Q: The target is an Hsp20/alpha crystallin family protein from Betaproteobacteria, and the binder is a nanobody, each numbered sequentially along the chain shown.

Target: MARLMDDQPMMRIDLKEDDKQFVVTAELPGVNKEDIKVSIEGNQVSLSAEVKREKEEKDGERVLRSERYHGRVARTLLLDDSVDQAKSKARYENGVLELTLPKAQQGVSKLLEIA

Starting nanobody: QVQLVESGGGLVQAGGSLRLSCAASRRISSDYSMAWFRQAPGKEREFVAKIGLDINLITYGDSVKGRFTISRDKGKNTVYLQMDSLKPEDTAVYYCAAIRTDKGSNDPGYYDYWGQGTQVTVSS

The predicted pose of the binder on its target:
């Protein structure tokens, strides 16, 4: 009971990994793309978005219940490997943000070939 | 043709702040990212920061992490670089540039469009 949703920071994510990349999926319903910010620094990925308040009520309209969150939502992820930030991609459709985060190669196989 | 024009450069004392702006002559496609580079005398151009124009996918060069912040306005015509805690080592000409996001590079050689640059000088 203590962890029911009334005290959650709101951004729910899935994180998947294979040999070459991470894929992050985040639920961000009702957000404009321009209000989404993703920052990548080494193995750290920071996501934030602004959930904007709707315009004021129309004439004759009263608010009877307001349960939707308005304001900033954010998550910071620490991944097990560094991300190739230059090749990372982001896509937002149907209220879902998808990040494709290739792992940094660090040049290990290329160094072995050269050496 | 898109033209990029930087502004906001100048002389500032160490520890100070400056905000650079990069204005595009017309709206740039959301398939692009905008970036800041800098070049000190006798040095190669160094990547500073990049922001995607579809989703704000932001990356920074190692030398400016935590001190510089890249942002853009909703019109996608103007990109900003807020520079805080400036050091004499930040003295350089700062260039605005644009690249198609799918090229995925911080190498200046991959950038399609460049501004003329704005001088930033940080005195001790």
């Amino acid at each position: 009971m203590a962890r029911l949703m009334d005290d959650q920071p709101m951004m729910r994510i899935d994180l998947k990994e294979d040999d070459k990349q991470f894929v992050v999926t985040a639920e961000l319903p009702g957000v404009n793309k321009e209000d989404i910010k993703v920052s990548i620094e080494g193995n750290q990925v920071s996501l934030s978005a602004e959930v904007k308040r709707e315009k004021e009520e129309k004439d004759g309209e009263r608010v009877l219940r307001s349960e939707r969150y308005h304001g900033r939502v954010a998550r910071t992820l620490l991944l097990d490997d560094s991300v190739d930030q230059a090749k990372s991609k982001a896509r937002y459709e149907n209220g879902v943000l998808e990040l494709t985060l290739p792992k940094a190669q660090q040049g290990v196989s290329k160094l072995l070939e050269i050496a | 043709q898109v033209q990029l024009v930087e502004s906001g450069g100048g002389l500032v004392q160490a520890g100070g702040s400056l905000r650079l702006s990069c204005a595009a002559s017309r709206r740039i496609s959301s398939d692009y990212s905008m970036a800041w580079f800098r070049q000190a005398p006798g040095k190669e151009r160094e990547f500073v920061a990049k922001i995607g124009l579809d989703i704000n996918l932001i990356t920074y060069g190692d030398s400016v992490k935590g001190r510089f912040t890249i942002s853009r306005d909703k019109g996608k015509n103007t990109v900003y670089l807020q520079m805080d805690s400036l050091k004499p080592e930040d003295t350089a000409v700062y260039y605005c540039a644009a690249i198609r996001t799918d090229k995925g590079s911080n190498d200046p050689g991959y950038y399609d469009y460049w501004g003329q640059g704005t001088q930033v000088t940080v005195s001790s």

A: All structures and binding outcomes here are computer predictions, not measurements.

Q: What does I58V+S105G do to the starting nanobody?

A: Ile58, in the binder's CDR2 loop, lies against target Lys37 and forms backbone hydrogen bonds with target Val38 and Ile40. Ser105, in CDR3, grazes target Ala86. The mutant is expected to be a much weaker binder than its parent. It has no reliable placement on the target, and neither edit can be blamed alone.

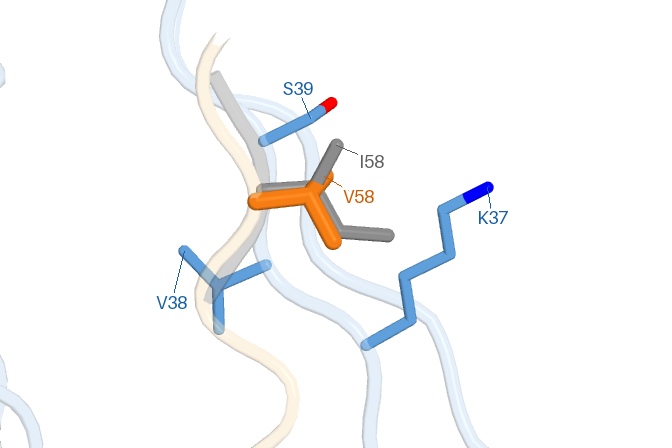
I58V beside target Lys37, Val38 and Ser39, with the old side chain gray, the new one orange and target residues blue. Throughout, dashed lines are the polar contacts of just the one model drawn; some don't hold up in repeat predictions, and the text doesn't count them.

Q: What about I55W?

A: Binder Ile55, also in CDR2, nestles among target Ile36, Ala90, Arg91 and Tyr92. With tryptophan there, a far weaker binder is expected. No convincing complex forms, probably because the double ring is too large for the space.

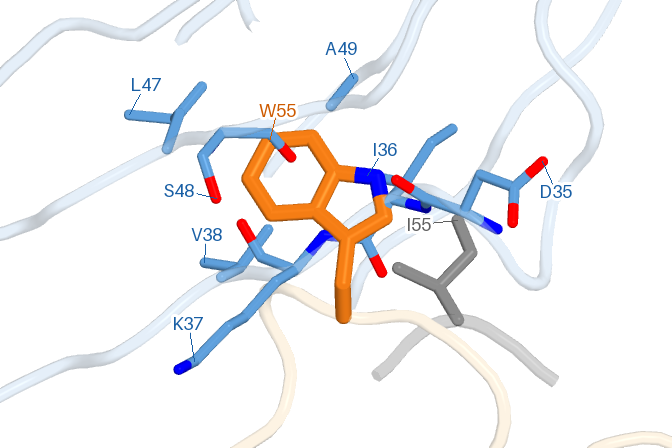
I55W, overlaid on the parent's pose, near target Ile36, Val38 and Leu47.

Q: And D54Y, next door?

A: Binder Asp54 forms a salt bridge with target Lys33. This mutant is expected to bind much more weakly, and its position is uncertain. Tyrosine removes the negative charge and adds bulk, either of which could be responsible.

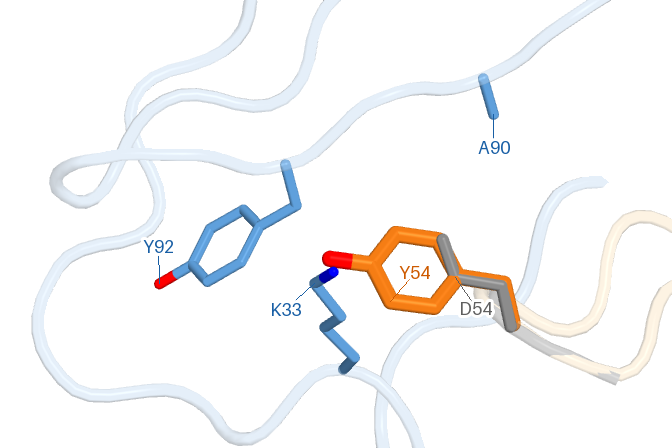
D54Y, overlaid on the parent's pose, with target Lys33, Ala90 and Tyr92.

Q: How does L57S+N106S fare?

A: Leu57 in CDR2 rests on target Val38, Ile40 and Lys89, while Asn106 in CDR3 skims target Gln85 and Ala86. The expectation is a much weaker binder, with no settled pose. Small, polar serine would cover the hydrophobic Val38 and Ile40 poorly, though N106S may contribute too.

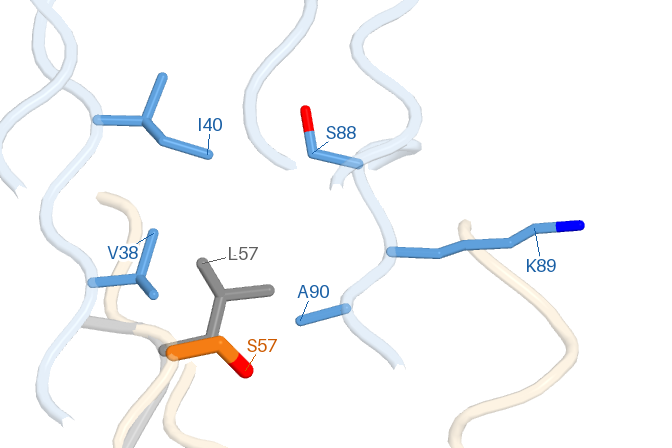
L57S facing target Val38, Ile40 and Lys89.

Q: What happens with L57F?

A: It replaces the same leucine over target Val38, Ile40 and Lys89, and is expected to give a weaker binder. The ring keeps those contacts and adds target Ser88 and Ala90, but binder Ile58 loses its backbone bond to target Ile40. The extra bulk may disturb the fit even as it touches more surface.

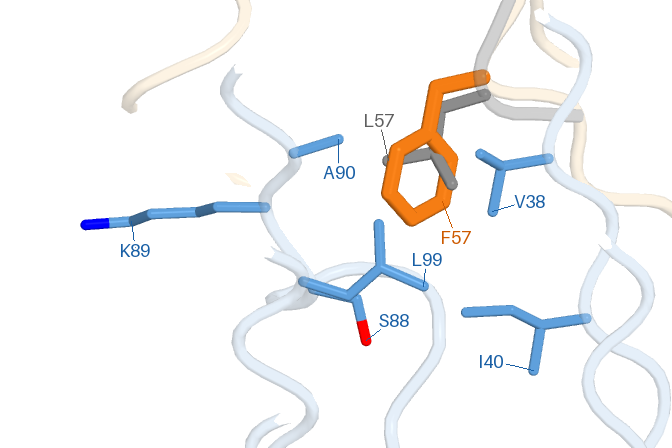
L57F among target Val38, Ile40, Ser88, Lys89 and Ala90.

Q: What comes of D54E+T59N?

A: Binder Asp54 pairs with target Lys33, and Thr59 in CDR2 leans on target Gln85. This mutant is expected to be a stronger binder and becomes the parent. Glu54 keeps the salt bridge and now also packs against Lys33, while Asn59 still meets Gln85. The longer acid may reach the lysine more comfortably, but the gain belongs to the pair of edits.

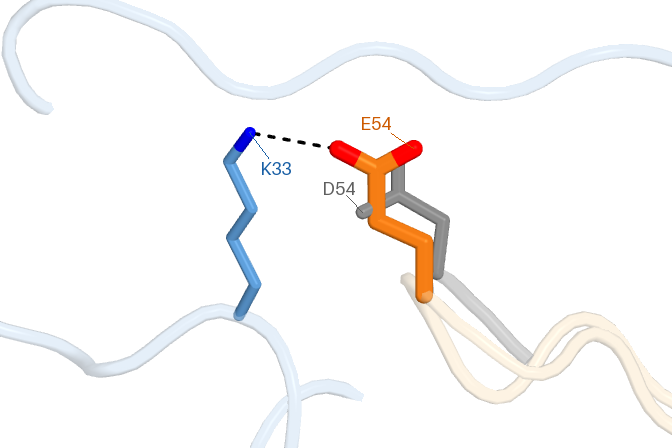
D54E beside target Lys33.

Q: From that parent, what does N59D do?

A: Binder Asn59 sits against target Gln85. Despite the similar shape, aspartate is expected to make a far weaker binder. It still touches Gln85, but the backbone hydrogen bond linking binder Tyr60 with that residue disappears. The likelier problem is the new negative charge, which may be poorly accommodated here.

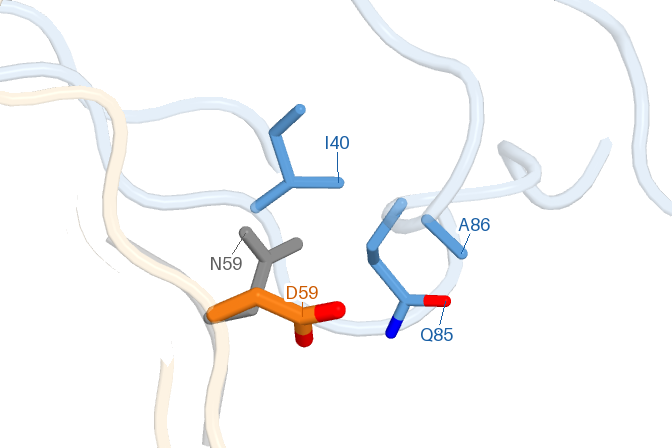
N59D near target Ile40, Gln85 and Ala86.

Q: And I58R?

A: Binder Ile58 lies along target Lys37, its backbone paired with target Val38 and Ile40. A much weaker binder is expected, and no dependable pose emerges. Arginine would bring a positive charge close to Lys37, so repulsion is a plausible cause.

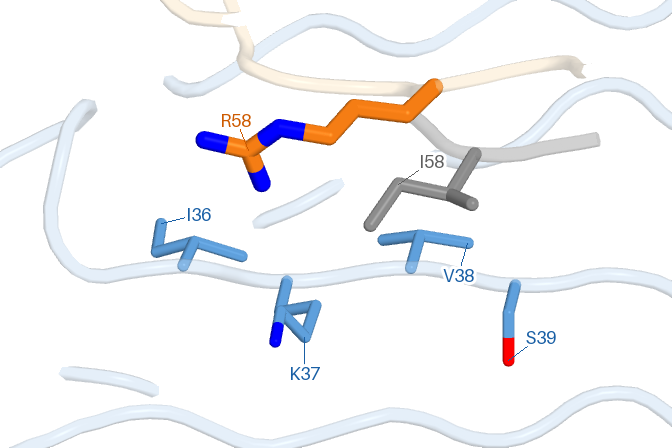
I58R alongside target Lys37, Val38 and Ser39.

Q: What does G104I do in CDR3?

A: Binder Gly104 only brushes target Ala86 and Lys87. The mutant is expected to be a far weaker binder, with no clear docking position. A large branched side chain may not fit, or may distort a loop that uses glycine's flexibility.

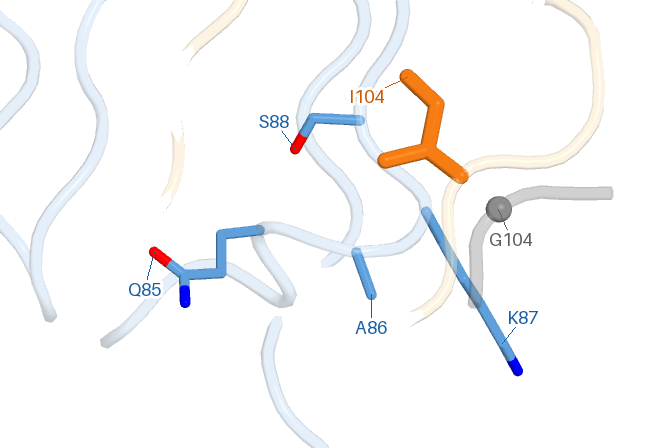
G104I, overlaid on the parent's pose, by target Ala86, Lys87 and Ser88.

Q: How about I58L+G104A?

A: In the parent, Ile58 contacts target Lys37, Val38 and Ile40, and Gly104 grazes target Ala86 and Lys87. Expected binding is about the same, so the parent stays. Leu58 adds contact with target Ser39 but loses the backbone bond to Ile40. Ala104 meets target Lys87 and Lys89, and binder Asn59 gains a hydrogen bond to target Gln85's backbone. These modest edits may each be tolerated, or their effects may cancel.

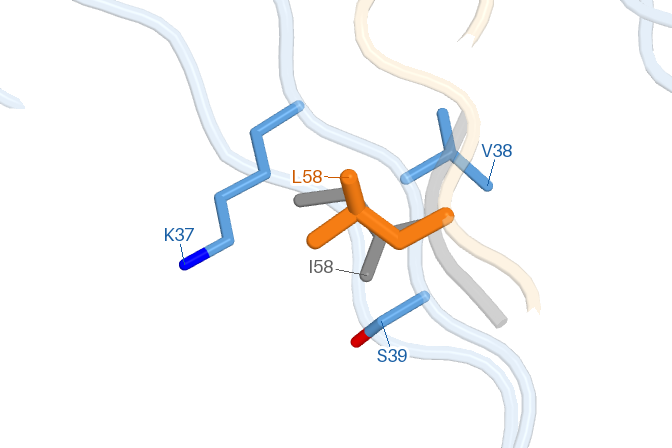
I58L alongside target Lys37, Val38 and Ser39.

Q: What is the prediction for L57I+S105L?

A: Binder Leu57 covers target Val38, Ile40 and Lys89, and binder Ser105 just reaches target Ala86. Together the edits are expected to yield a much weaker binder, which cannot be placed with confidence. Isoleucine branches closer to the backbone and leucine outsizes serine, so either site could be crowded.

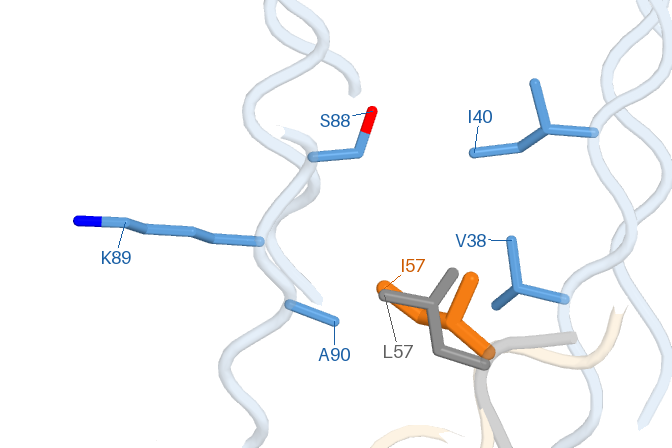
L57I facing target Val38, Ile40 and Lys89.

Q: And for E54K+N56S?

A: Binder Glu54 makes the salt bridge to target Lys33. Asn56 in CDR2 hydrogen bonds through its side chain to the backbone of target Glu34 and Ile36, pairs its own backbone with target Ile36 and Val38, and touches target Lys37. The mutant is expected to be a far weaker binder. Lys54 now sets a positive charge beside Lys33, and Ser56 loses the side-chain bonds while keeping the other contacts. Both changes plausibly hurt.

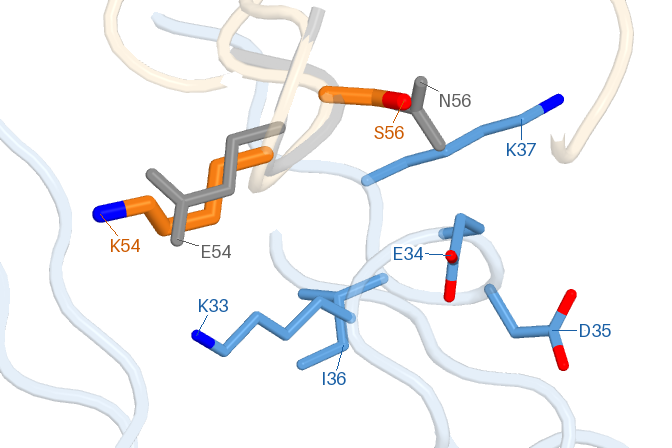
E54K+N56S with target Lys33, Glu34, Ile36 and Lys37.

Q: What about E54D+I55E?

A: Binder Glu54 pairs with target Lys33, and binder Ile55 sits among target Ile36, Ala90, Arg91 and Tyr92. Much weaker binding is expected, without a trustworthy pose. Aspartate already forms the salt bridge in the starting design, so suspicion falls mainly on the charge at position 55.

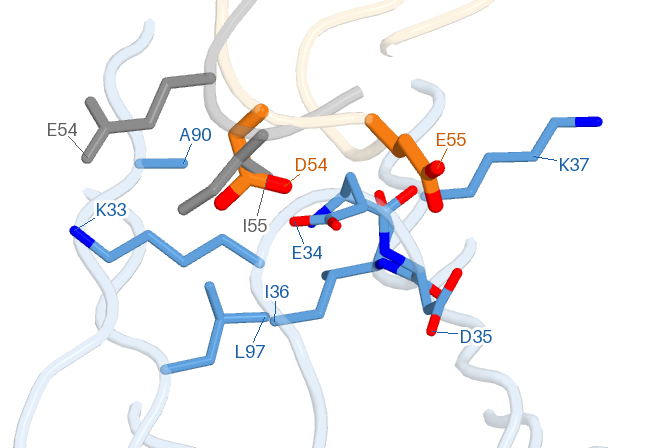
E54D+I55E, overlaid on the parent's pose, near target Lys33, Ile36 and Ala90.

Q: What does N106L do?

A: In this parent, Asn106 rests against target Ala86. Leucine is expected to make a weaker binder. It keeps that contact, and binder Asn59 gains a hydrogen bond to target Gln85's backbone, so the contacts do not explain the decline.

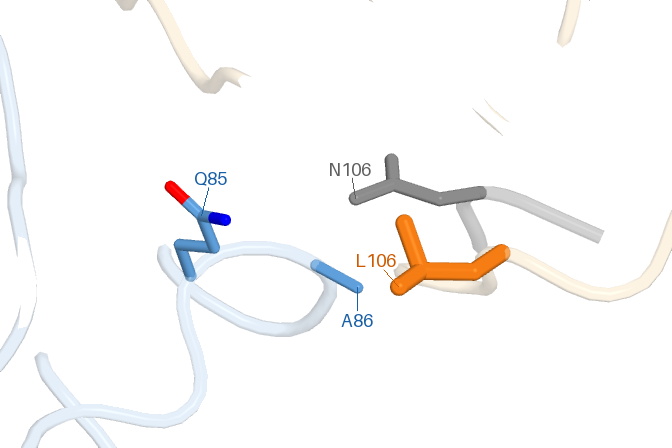
N106L beside target Gln85 and Ala86.

Q: And I55E on its own?

A: It replaces the isoleucine touching target Ile36, Ala90, Arg91 and Tyr92. The expected result is a far weaker binder with no well-defined complex. This edit is therefore damaging by itself, probably because burying a charge in a largely hydrophobic patch is costly.

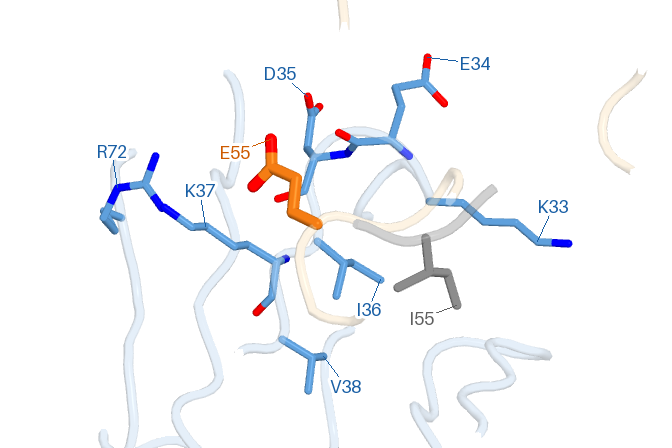
I55E, overlaid on the parent's pose, near target Lys33, Glu34 and Ile36.

Q: How does S105L fare alone?

A: Binder Ser105 makes only glancing contact with target Ala86. The mutant is expected to be a much weaker binder, again lacking a reliable pose. Leucine may crowd the interface or reshape CDR3. This could account for the L57I+S105L result, leaving the effect of L57I unknown.

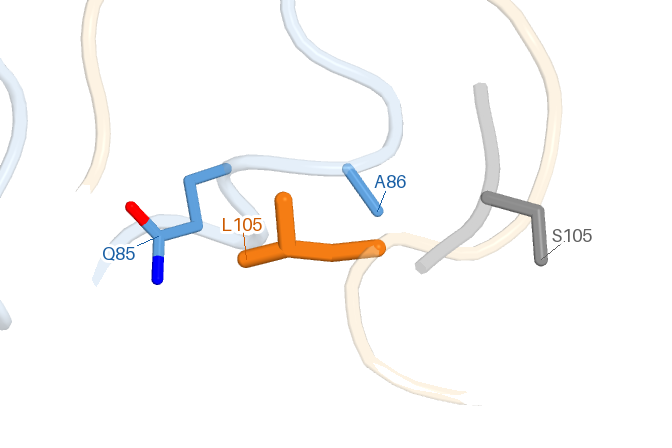
S105L beside target Gln85 and Ala86.

Q: What about S105T?

A: The same serine, at the fringe of target Ala86, becomes threonine. A stronger binder is expected, and this mutant becomes the parent. Thr105 still only grazes Ala86, so the contacts offer no explanation. Keeping the hydroxyl while adding a methyl group may steady the loop.

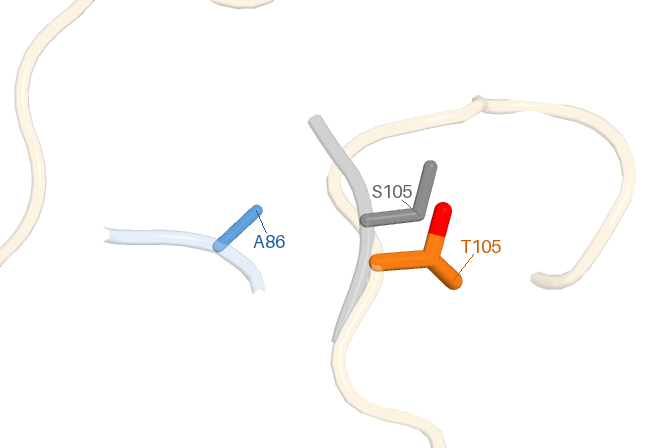
S105T beside target Ala86.

Q: What happens with N59G+D102E?

A: Binder Asn59 now lies against target Gln85 and hydrogen bonds to its backbone, while Asp102 in CDR3 brushes target Lys89. The mutant is expected to be a stronger binder, and both edits are carried forward. Gly59 only skims target Ile40 and Gln85, Glu102 has no persistent target contact, and binder Tyr60 loses its bond to Gln85. However, binder Ile55 gains contact with target Lys33, and binder Ile58 gains contact with target Ser39 and a backbone bond to target Ile40. Glycine may let CDR2 settle closer, though its effect cannot be separated from that of D102E.

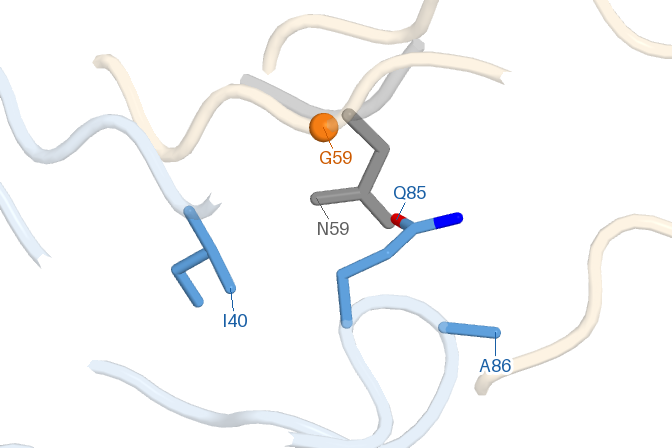
N59G near target Ile40, Gln85 and Ala86.

Q: And I55F+L57F?

A: Binder Ile55 touches target Lys33, Ile36, Ala90, Arg91 and Tyr92, and binder Leu57 covers target Val38, Ile40 and Lys89. With both rings, the mutant is expected to be a far weaker binder, so the parent stays. No credible pose appears. Overcrowding would fit the earlier results with aromatic residues at each position.

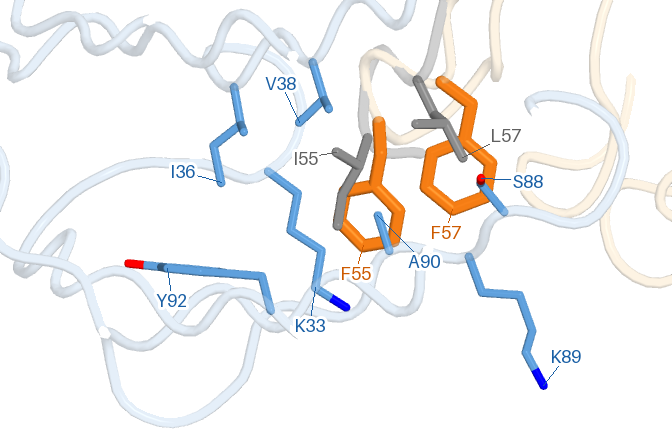
I55F+L57F, overlaid on the parent's pose, with target Ile36, Val38, Lys89 and Tyr92.

Q: Which design comes out best overall?

A: The one carrying D54E+T59G+D102E+S105T, which is expected to be a much stronger binder than the start and has a confidently predicted interface.

Its sequence is: QVQLVESGGGLVQAGGSLRLSCAASRRISSDYSMAWFRQAPGKEREFVAKIGLEINLIGYGDSVKGRFTISRDKGKNTVYLQMDSLKPEDTAVYYCAAIRTEKGTNDPGYYDYWGQGTQVTVSS

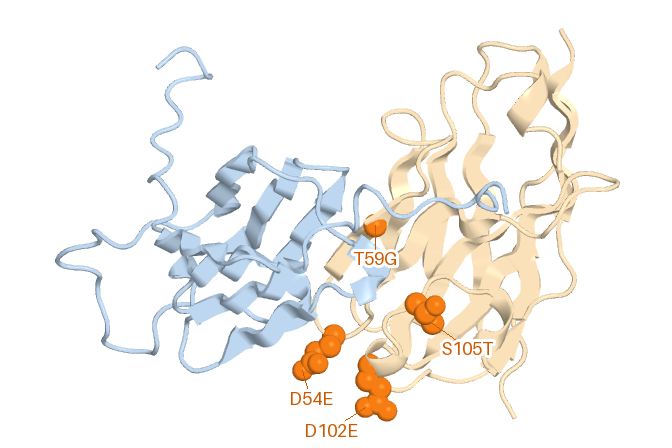
The whole final complex, with the target pale blue, the binder pale orange and side chains that differ from the start as orange spheres.

Q: What does this target want from a binder?

A: The predictions favor a CDR2 that runs alongside the target's strand from Ile36 to Ile40, held by backbone hydrogen bonds from binder positions 56 and 58. On the binder, they favor an acid at 54 for target Lys33, with glutamate in the best design, and asparagine at 56 to bond to the target's backbone. Medium-sized aliphatic side chains supply the packing: isoleucine at 55, leucine at 57, and isoleucine or perhaps leucine at 58.

Around that core, they favor small, uncharged binder residues: glycine at 59, seen only together with Glu102, glycine or perhaps alanine at 104, and threonine at 105. Asparagine is preferred to leucine at 106.

They disfavor aromatic rings at 55 and 57, acids at 55 and 59, loss of the acid at 54, and positive charges facing target Lys33 or Lys37. They also disfavor large hydrophobic side chains at binder positions 104 to 106, even though that stretch touches the target only lightly.